# Fitting a minibinder to a DksA/TraR zinc finger protein

A leucine stands among arginines on one helix of the target, a DksA/TraR C4-type zinc finger domain-containing protein from Gammaproteobacteria. A 65-residue minibinder meets this site with two helices. All structures and outcomes here are computed, with no affinity measurements behind them.

Target: MGVPDFDPRAALDALAAEYSQRAEAIRRDLGQIHSPDFAEQAQQRQNDDVLRALLAEAEAGMRQVGLARLRLADGTYGECARCGEPIESRRLRALPAAEHCLRCADLQH

Starting binder: SSARAEYYEKQFKEALKLIRRILKRMRSSGKSDSYDVDYAFEFLEMLEREAGPAGKKIIKAALSS

This is the structural model for those sequences.
């Protein structure tokens, strides 16, 4: 039985740290001074647009983790936000901040 | 984009709903898990920092209802 017990609070803390570190690194890159060369500035603005999209993803991830932690505090963690059924244990182990069960996640697509 | 704004608004409204329930339980029981309460306020601060003018308007409207 070598599978460790799942601890949602610890898993969410680890995920939040991962998103925070990613966001911090991206913010550092966005703070770099652009070259005075006009052609290089155009390339750097394109790269900055990609970085801003990645930052938005990390920030959205942090909000999703935060909501999952609020659900832990509320006593509703692991309930599908759409149908109310329990989210599958294997899904929560892989995606601790999951809001939907497998069926409802498929319905979103 | 409007899809991004809509997603942010949904997360914010869900967070407020959860926070109100947590705080209501704390008041009615006389007990609070200080970790959960501290985190709830930290999460609101994060949302406020990430809100642009439109997001701050949403926060203000939600708090006055």
């Amino acid at each position: 039985m070598g599978v460790p017990d799942f601890d949602p609070r610890a898993a969410l803390d680890a995920l939040a740290a991962e998103y925070s570190q990613r966001a911090e690194a991206i913010r550092r890159d966005l703070g770099q001074i652009h070259s005075p060369d006009f052609a290089e500035q155009a390339q750097q603005r394109q790269n900055d647009d990609v970085l801003r999209a990645l930052l938005a993803e990390a920030e959205a991830g942090m909000r999703q983790v935060g909501l999952a932690r609020l659900r832990l505090a509320d006593g509703t963690y692991g309930e599908c936000a759409r149908c109310g059924e329990p989210i599958e244990s294997r899904r929560l182990r892989a995606l601790p901040a999951a809001e939907h069960c497998l069926r409802c996640a498929d319905l979103q697509h | 984009s409007s899809a991004r704004a809509e997603y942010y608004e949904k997360q914010f409204k869900e967070a407020l709903k959860l926070i109100r329930r947590i705080l209501k339980r704390m008041r009615s029981s006389g007990k609070s898990d200080s970790y959960d309460v501290d985190y709830a306020f930290e999460f609101l601060e994060m949302l406020e920092r990430e809100a642009g003018p439109a997001g701050k308007k949403i926060i203000k409207a939600a708090l006055s209802s």

Each step mutates the parent, the best binder so far, which is replaced only when a variant outranks it.

## Step 1

Binder R25, on helix 1, hydrogen-bonds to target A73's backbone. F43, on helix 2, rests against target R63, G66, L67 and L70. Is complex formation predicted to be favoured or disfavoured by R25N with F43Y?

Result: Disfavoured. The variant has no reliable placement. Asparagine may fall short of the backbone, or tyrosine's hydroxyl may sit badly among leucines.

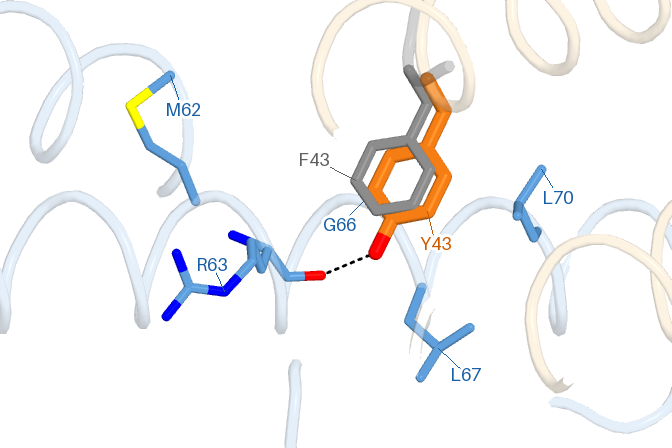
F43Y beside target R63, G66, L67 and L70, with the old side chain gray, the new one orange and the target blue. Throughout, dashed lines are the polar contacts of just the one model drawn; some don't hold up in repeat predictions, and the text doesn't count them.

## Step 2

Binder A15, on helix 1, grazes target L67 and L70; M46, on helix 2, contacts target M62 and R63. Is the A15I/M46D variant predicted to bind worse than the parent?

Result: Yes, far worse, with no dependable pose. Isoleucine may crowd the leucines, while aspartate gives up methionine's nonpolar reach.

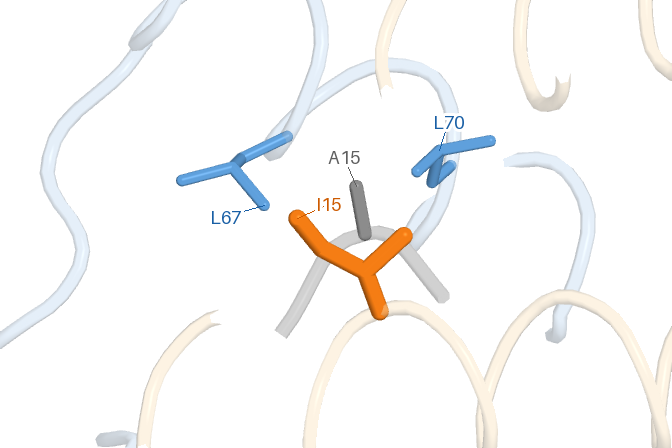
A15I beside target L67 and L70.

## Step 3

Binder D36, on helix 2, forms a salt bridge with target R9 and touches A73. Does D36H, with A15I again at the leucines, favour or disfavour predicted binding?

Result: Disfavours it strongly, leaving the placement uncertain. Histidine removes the negative charge, though A15I may also contribute.

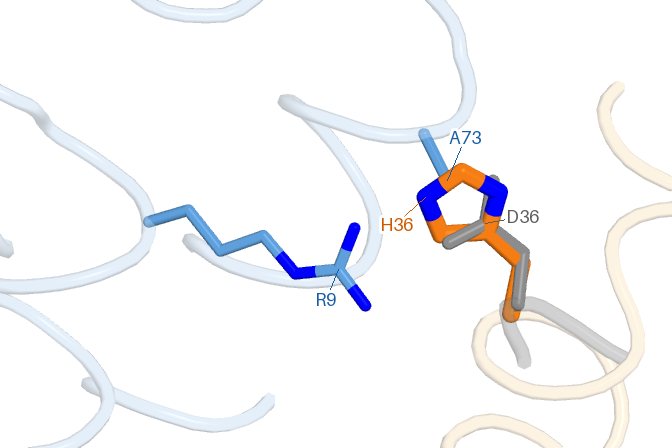
D36H with target R9 and A73.

## Step 4

Binder R4 makes no lasting target contact, while I22 lies against target A73 and D74; both are on helix 1. What verdict describes the predicted binding consequence of R4M/I22Y?

Result: Decline. It is large, and no trustworthy pose emerges. Tyrosine may be too bulky for isoleucine's place.

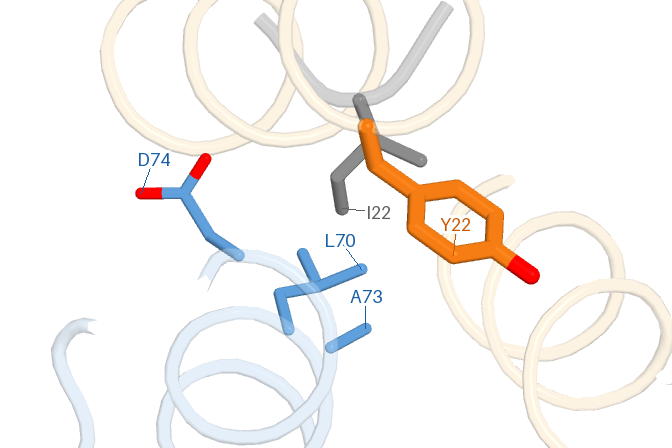
I22Y near target L70, A73 and D74.

## Step 5

Binder E50, on helix 2, pairs with target R63 but lies close to the like-charged E59. R25 reaches target A73's backbone. Do R25Y and E50R favour or disfavour predicted complex formation?

Result: They disfavour it, and the binding geometry is unresolved. The new arginine could repel R63, and tyrosine may miss the backbone bond.

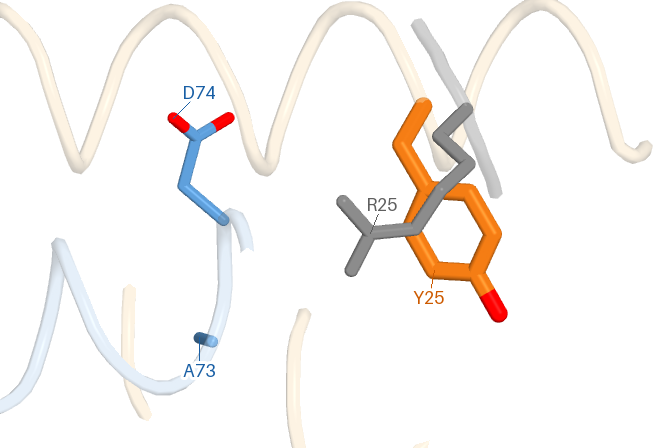
R25Y, laid onto the parent's pose, with target A73 and D74.

## Step 6

Binder Y35, on helix 2, leans on target R9 and hydrogen-bonds to D13 and R69. I22 meets target A73 and D74. Is I22F/Y35N expected to bind worse than the parent?

Result: Yes, much worse, without a credible pose. Another ring at 22 suggests crowding, and asparagine lacks tyrosine's reach.

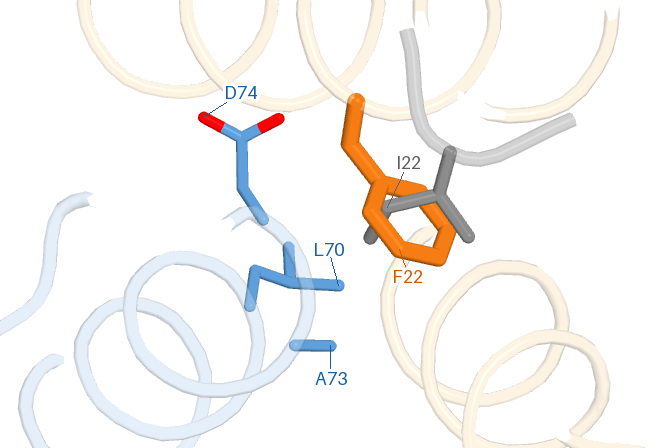
I22F near target L70, A73 and D74.

## Step 7

Binder E14, on helix 1, makes a salt bridge with target R71, as D36 does with target R9. Does E14F with D36L favour or disfavour predicted binding?

Result: Disfavours it heavily. No placement is convincing, plausibly because neither nonpolar replacement can balance an arginine's charge.

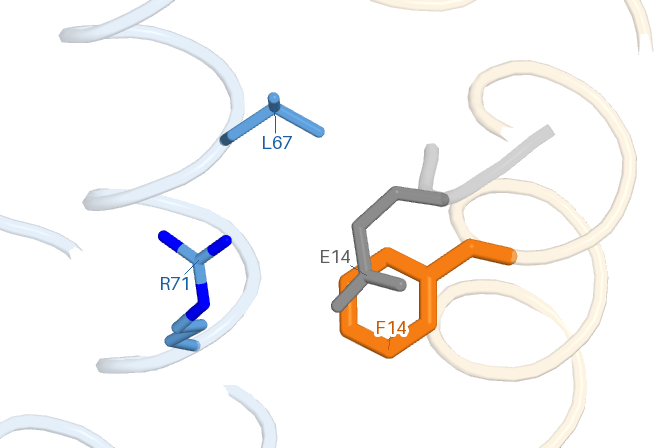
E14F with target L67 and R71.

## Step 8

Binder L47, on helix 2, touches target R63, and A15 skims target L67 and L70. What is the predicted effect of A15F/L47V on binding?

Result: Decline, and a steep one. The pose is uncertain. Position 15 again appears short of room, although shortening L47 could matter too.

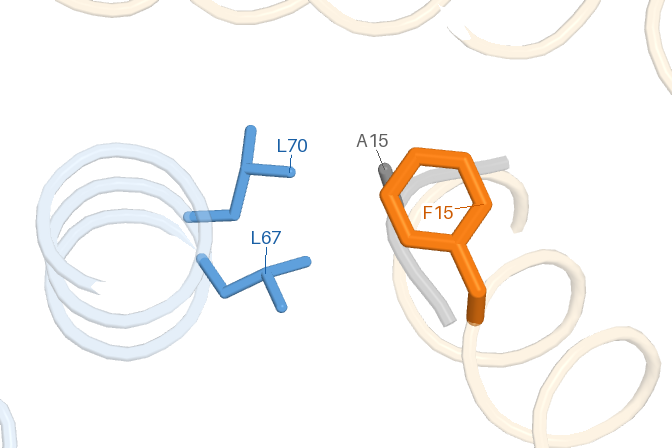
A15F beside target L67 and L70.

## Step 9

Binder Y7, on helix 1, brushes target R63, while I22 sits on target A73 and D74. Is predicted complex formation favoured or disfavoured by Y7H with I22V?

Result: Disfavoured. V22 keeps both partners, but H7 has no stable contact and binder Y39 loses touch with target G66. The smaller side chains may leave a looser fit.

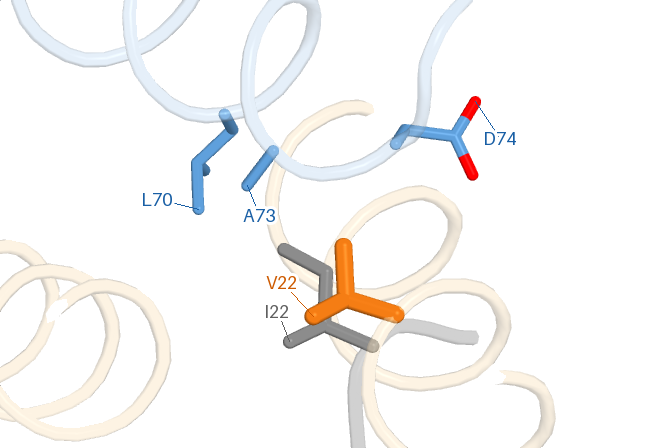
I22V near target L70, A73 and D74.

## Step 10

Binder L18, on helix 1, nestles against target L70, R71 and D74; D36 pairs with target R9. Is L18Q/D36Y predicted to be a worse binder than the parent?

Result: Yes, by a wide margin, with no reliable pose. Glutamine brings polarity to a leucine contact and tyrosine removes a charge; either could be costly.

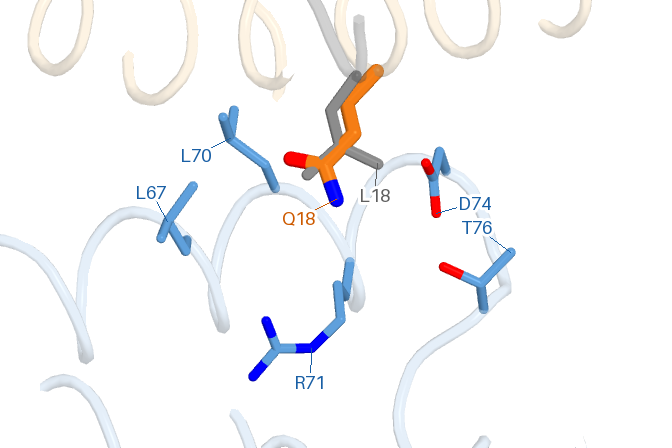
L18Q among target L67, L70, R71, D74 and T76.

## Step 11

Binder R21, on helix 1, forms a salt bridge with target D74, and F43 covers the patch around target G66. Does R21Q with F43L favour or disfavour modelled binding?

Result: Disfavours it, and the placement is doubtful. Glutamine cannot supply the charge, and leucine may cover the patch less well than a flat ring.

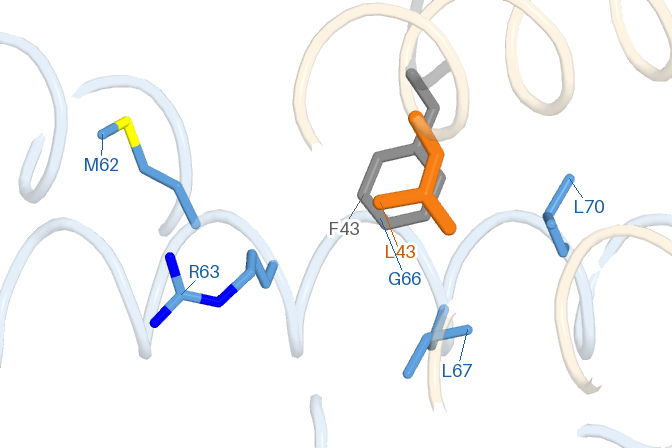
F43L facing target R63, G66, L67 and L70.

## Step 12

Binder F43 and M46 together span the target helix from M62 to L70. Which word sums up the predicted binding consequence of F43G/M46D?

Result: Decline. No dependable pose is found. Both mutations strip away nonpolar surface, and glycine may also weaken the binder's helix.

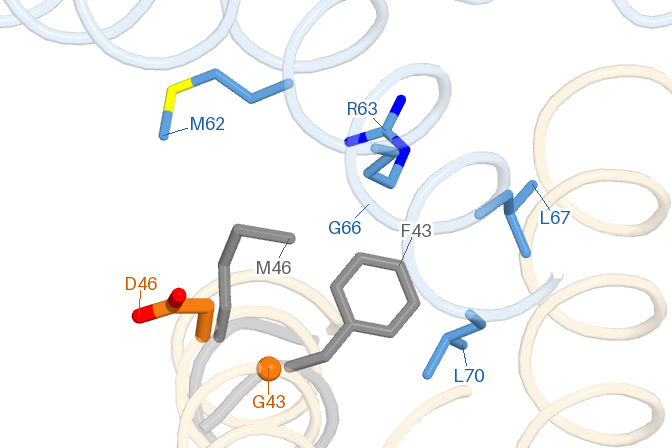
F43G and M46D, laid onto the parent's pose, with target M62, R63, G66, L67 and L70.

## Step 13

Binder Y39, on helix 2, contacts target G66 and R69, while L18 meets target L70, R71 and D74. Is complex formation expected to be favoured or disfavoured by L18F with Y39Q?

Result: Disfavoured, with the geometry unsettled. Phenylalanine may be the wrong shape at 18, or glutamine too polar at 39.

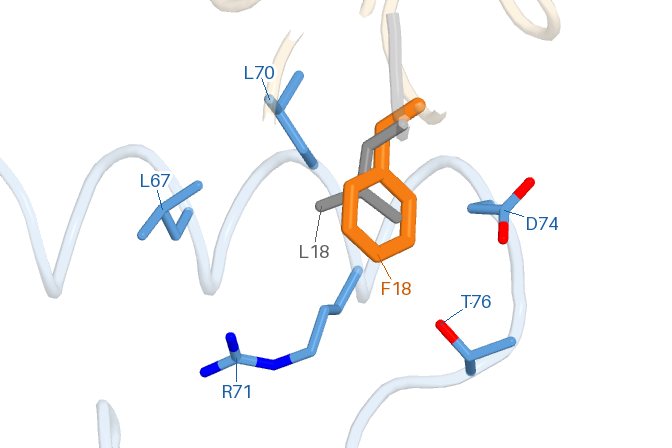
L18F among target L67, L70, R71, D74 and T76.

## Step 14

Binder A15 lies just against target L67 and L70, and Y35 hydrogen-bonds to target D13 and R69. Is A15H/Y35F predicted to bind worse than the parent?

Result: Yes, far worse, and it cannot be placed with confidence. Histidine again enlarges position 15, while phenylalanine lacks the hydrogen-bonding hydroxyl.

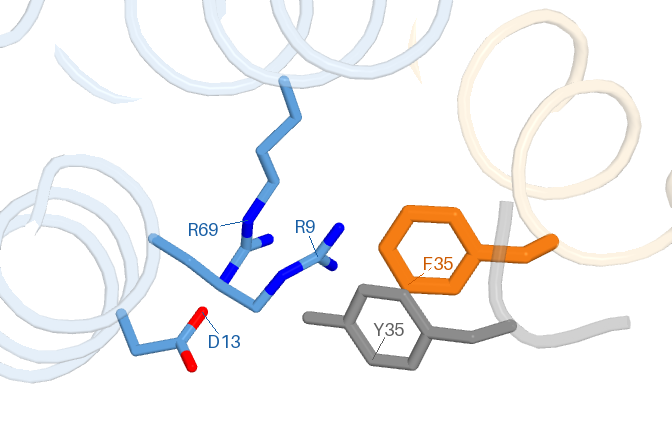
Y35F with target R9, D13 and R69.

## Step 15

Binder L18 and I22, a turn apart, cover the target from L70 to D74. Does L18M with I22A favour or disfavour predicted binding?

Result: Disfavours it, with no trustworthy pose. Flexible methionine and small alanine may fill the space poorly. The starting design is still the parent.

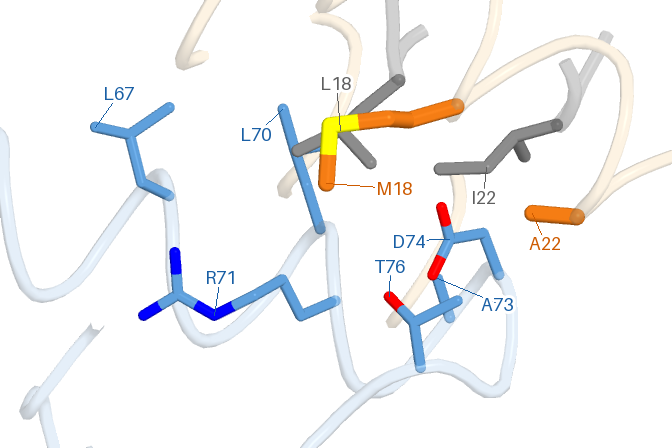
L18M and I22A near target L70, R71, A73 and D74.

## Step 16

Binder Y7 makes glancing contact with target R63, and Y39 lies on target G66 and R69. What verdict captures the predicted binding consequence of Y7R/Y39V?

Result: Improvement. It is large, and this variant becomes the parent. R7 grazes target Q64, and V39 contacts target R69 and L70. Elsewhere, binder E42 gains a salt bridge with target R69, while L47 loses target R63. Compact, nonpolar valine may suit L70 and leave R69 room to pair, but the two mutations' shares cannot be separated.

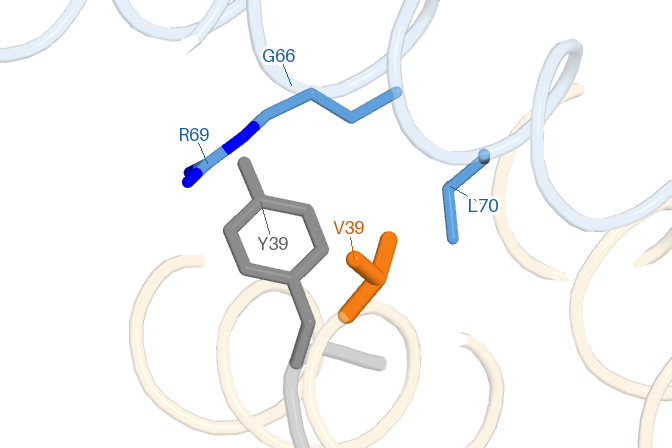
Y39V with target G66, R69 and L70.

## Step 17

In this parent, binder A15 lightly touches target L67 and L70, and E50 forms a salt bridge with target R63. Is predicted complex formation favoured or disfavoured by A15G with E50Q?

Result: Favoured, and both mutations are kept. G15 still grazes the leucines, while Q50 hydrogen-bonds to R63 and rests on target E59. Binder R4 now touches target A56, R7 touches A60, and Q11 hydrogen-bonds to A60's backbone. Glycine may let helix 1 settle closer, and neutral glutamine may serve R63 without repelling E59; neither is tested alone.

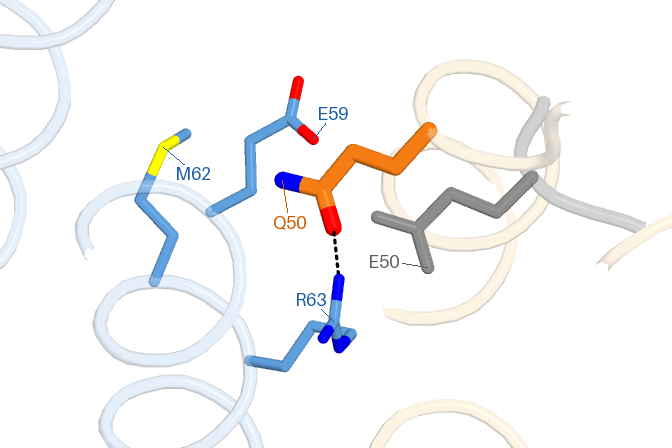
E50Q with target E59, M62 and R63.

## What this target wants

The best design carries Y7R, A15G, Y39V and E50Q. It is predicted to bind far better than the start, with a confidently modelled interface.

Final binder: SSARAERYEKQFKEGLKLIRRILKRMRSSGKSDSYDVDVAFEFLEMLERQAGPAGKKIIKAALSS

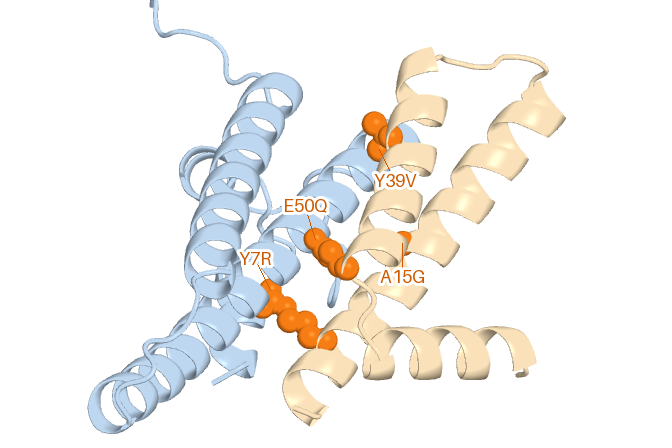
The final complex, with the target pale blue, the binder pale orange and the changed side chains as orange spheres.

Every step changes two residues, so preferences at single positions are inferences.

The predictions favour a nonpolar core around target L70, formed by binder L18, I19, I22, V39 and F43, with M46 and L47 extending it toward target M62 and R63. Fit appears to count, since larger and smaller replacements at 22 and 43 both occur in poorer variants. Position 15 seems to need glycine or alanine.

Around that core, they favour complementary polar groups: binder E14 for target R71, R21 and R25 for target D74, and Q11 and Q50 for target R63. Binder R7 hydrogen-bonds to target Q64 in the final model. Binder Y35 and D36 also look worth keeping. They touch target R9 and A73 respectively, although their starting hydrogen bonds and salt bridge are absent from the final model, as is E42's salt bridge.

The predictions argue against bulk at binder position 15, rings at 22, glutamine at 18 or 39, aspartate at 46, arginine at 50, and removing the charges that face target R71 and D74.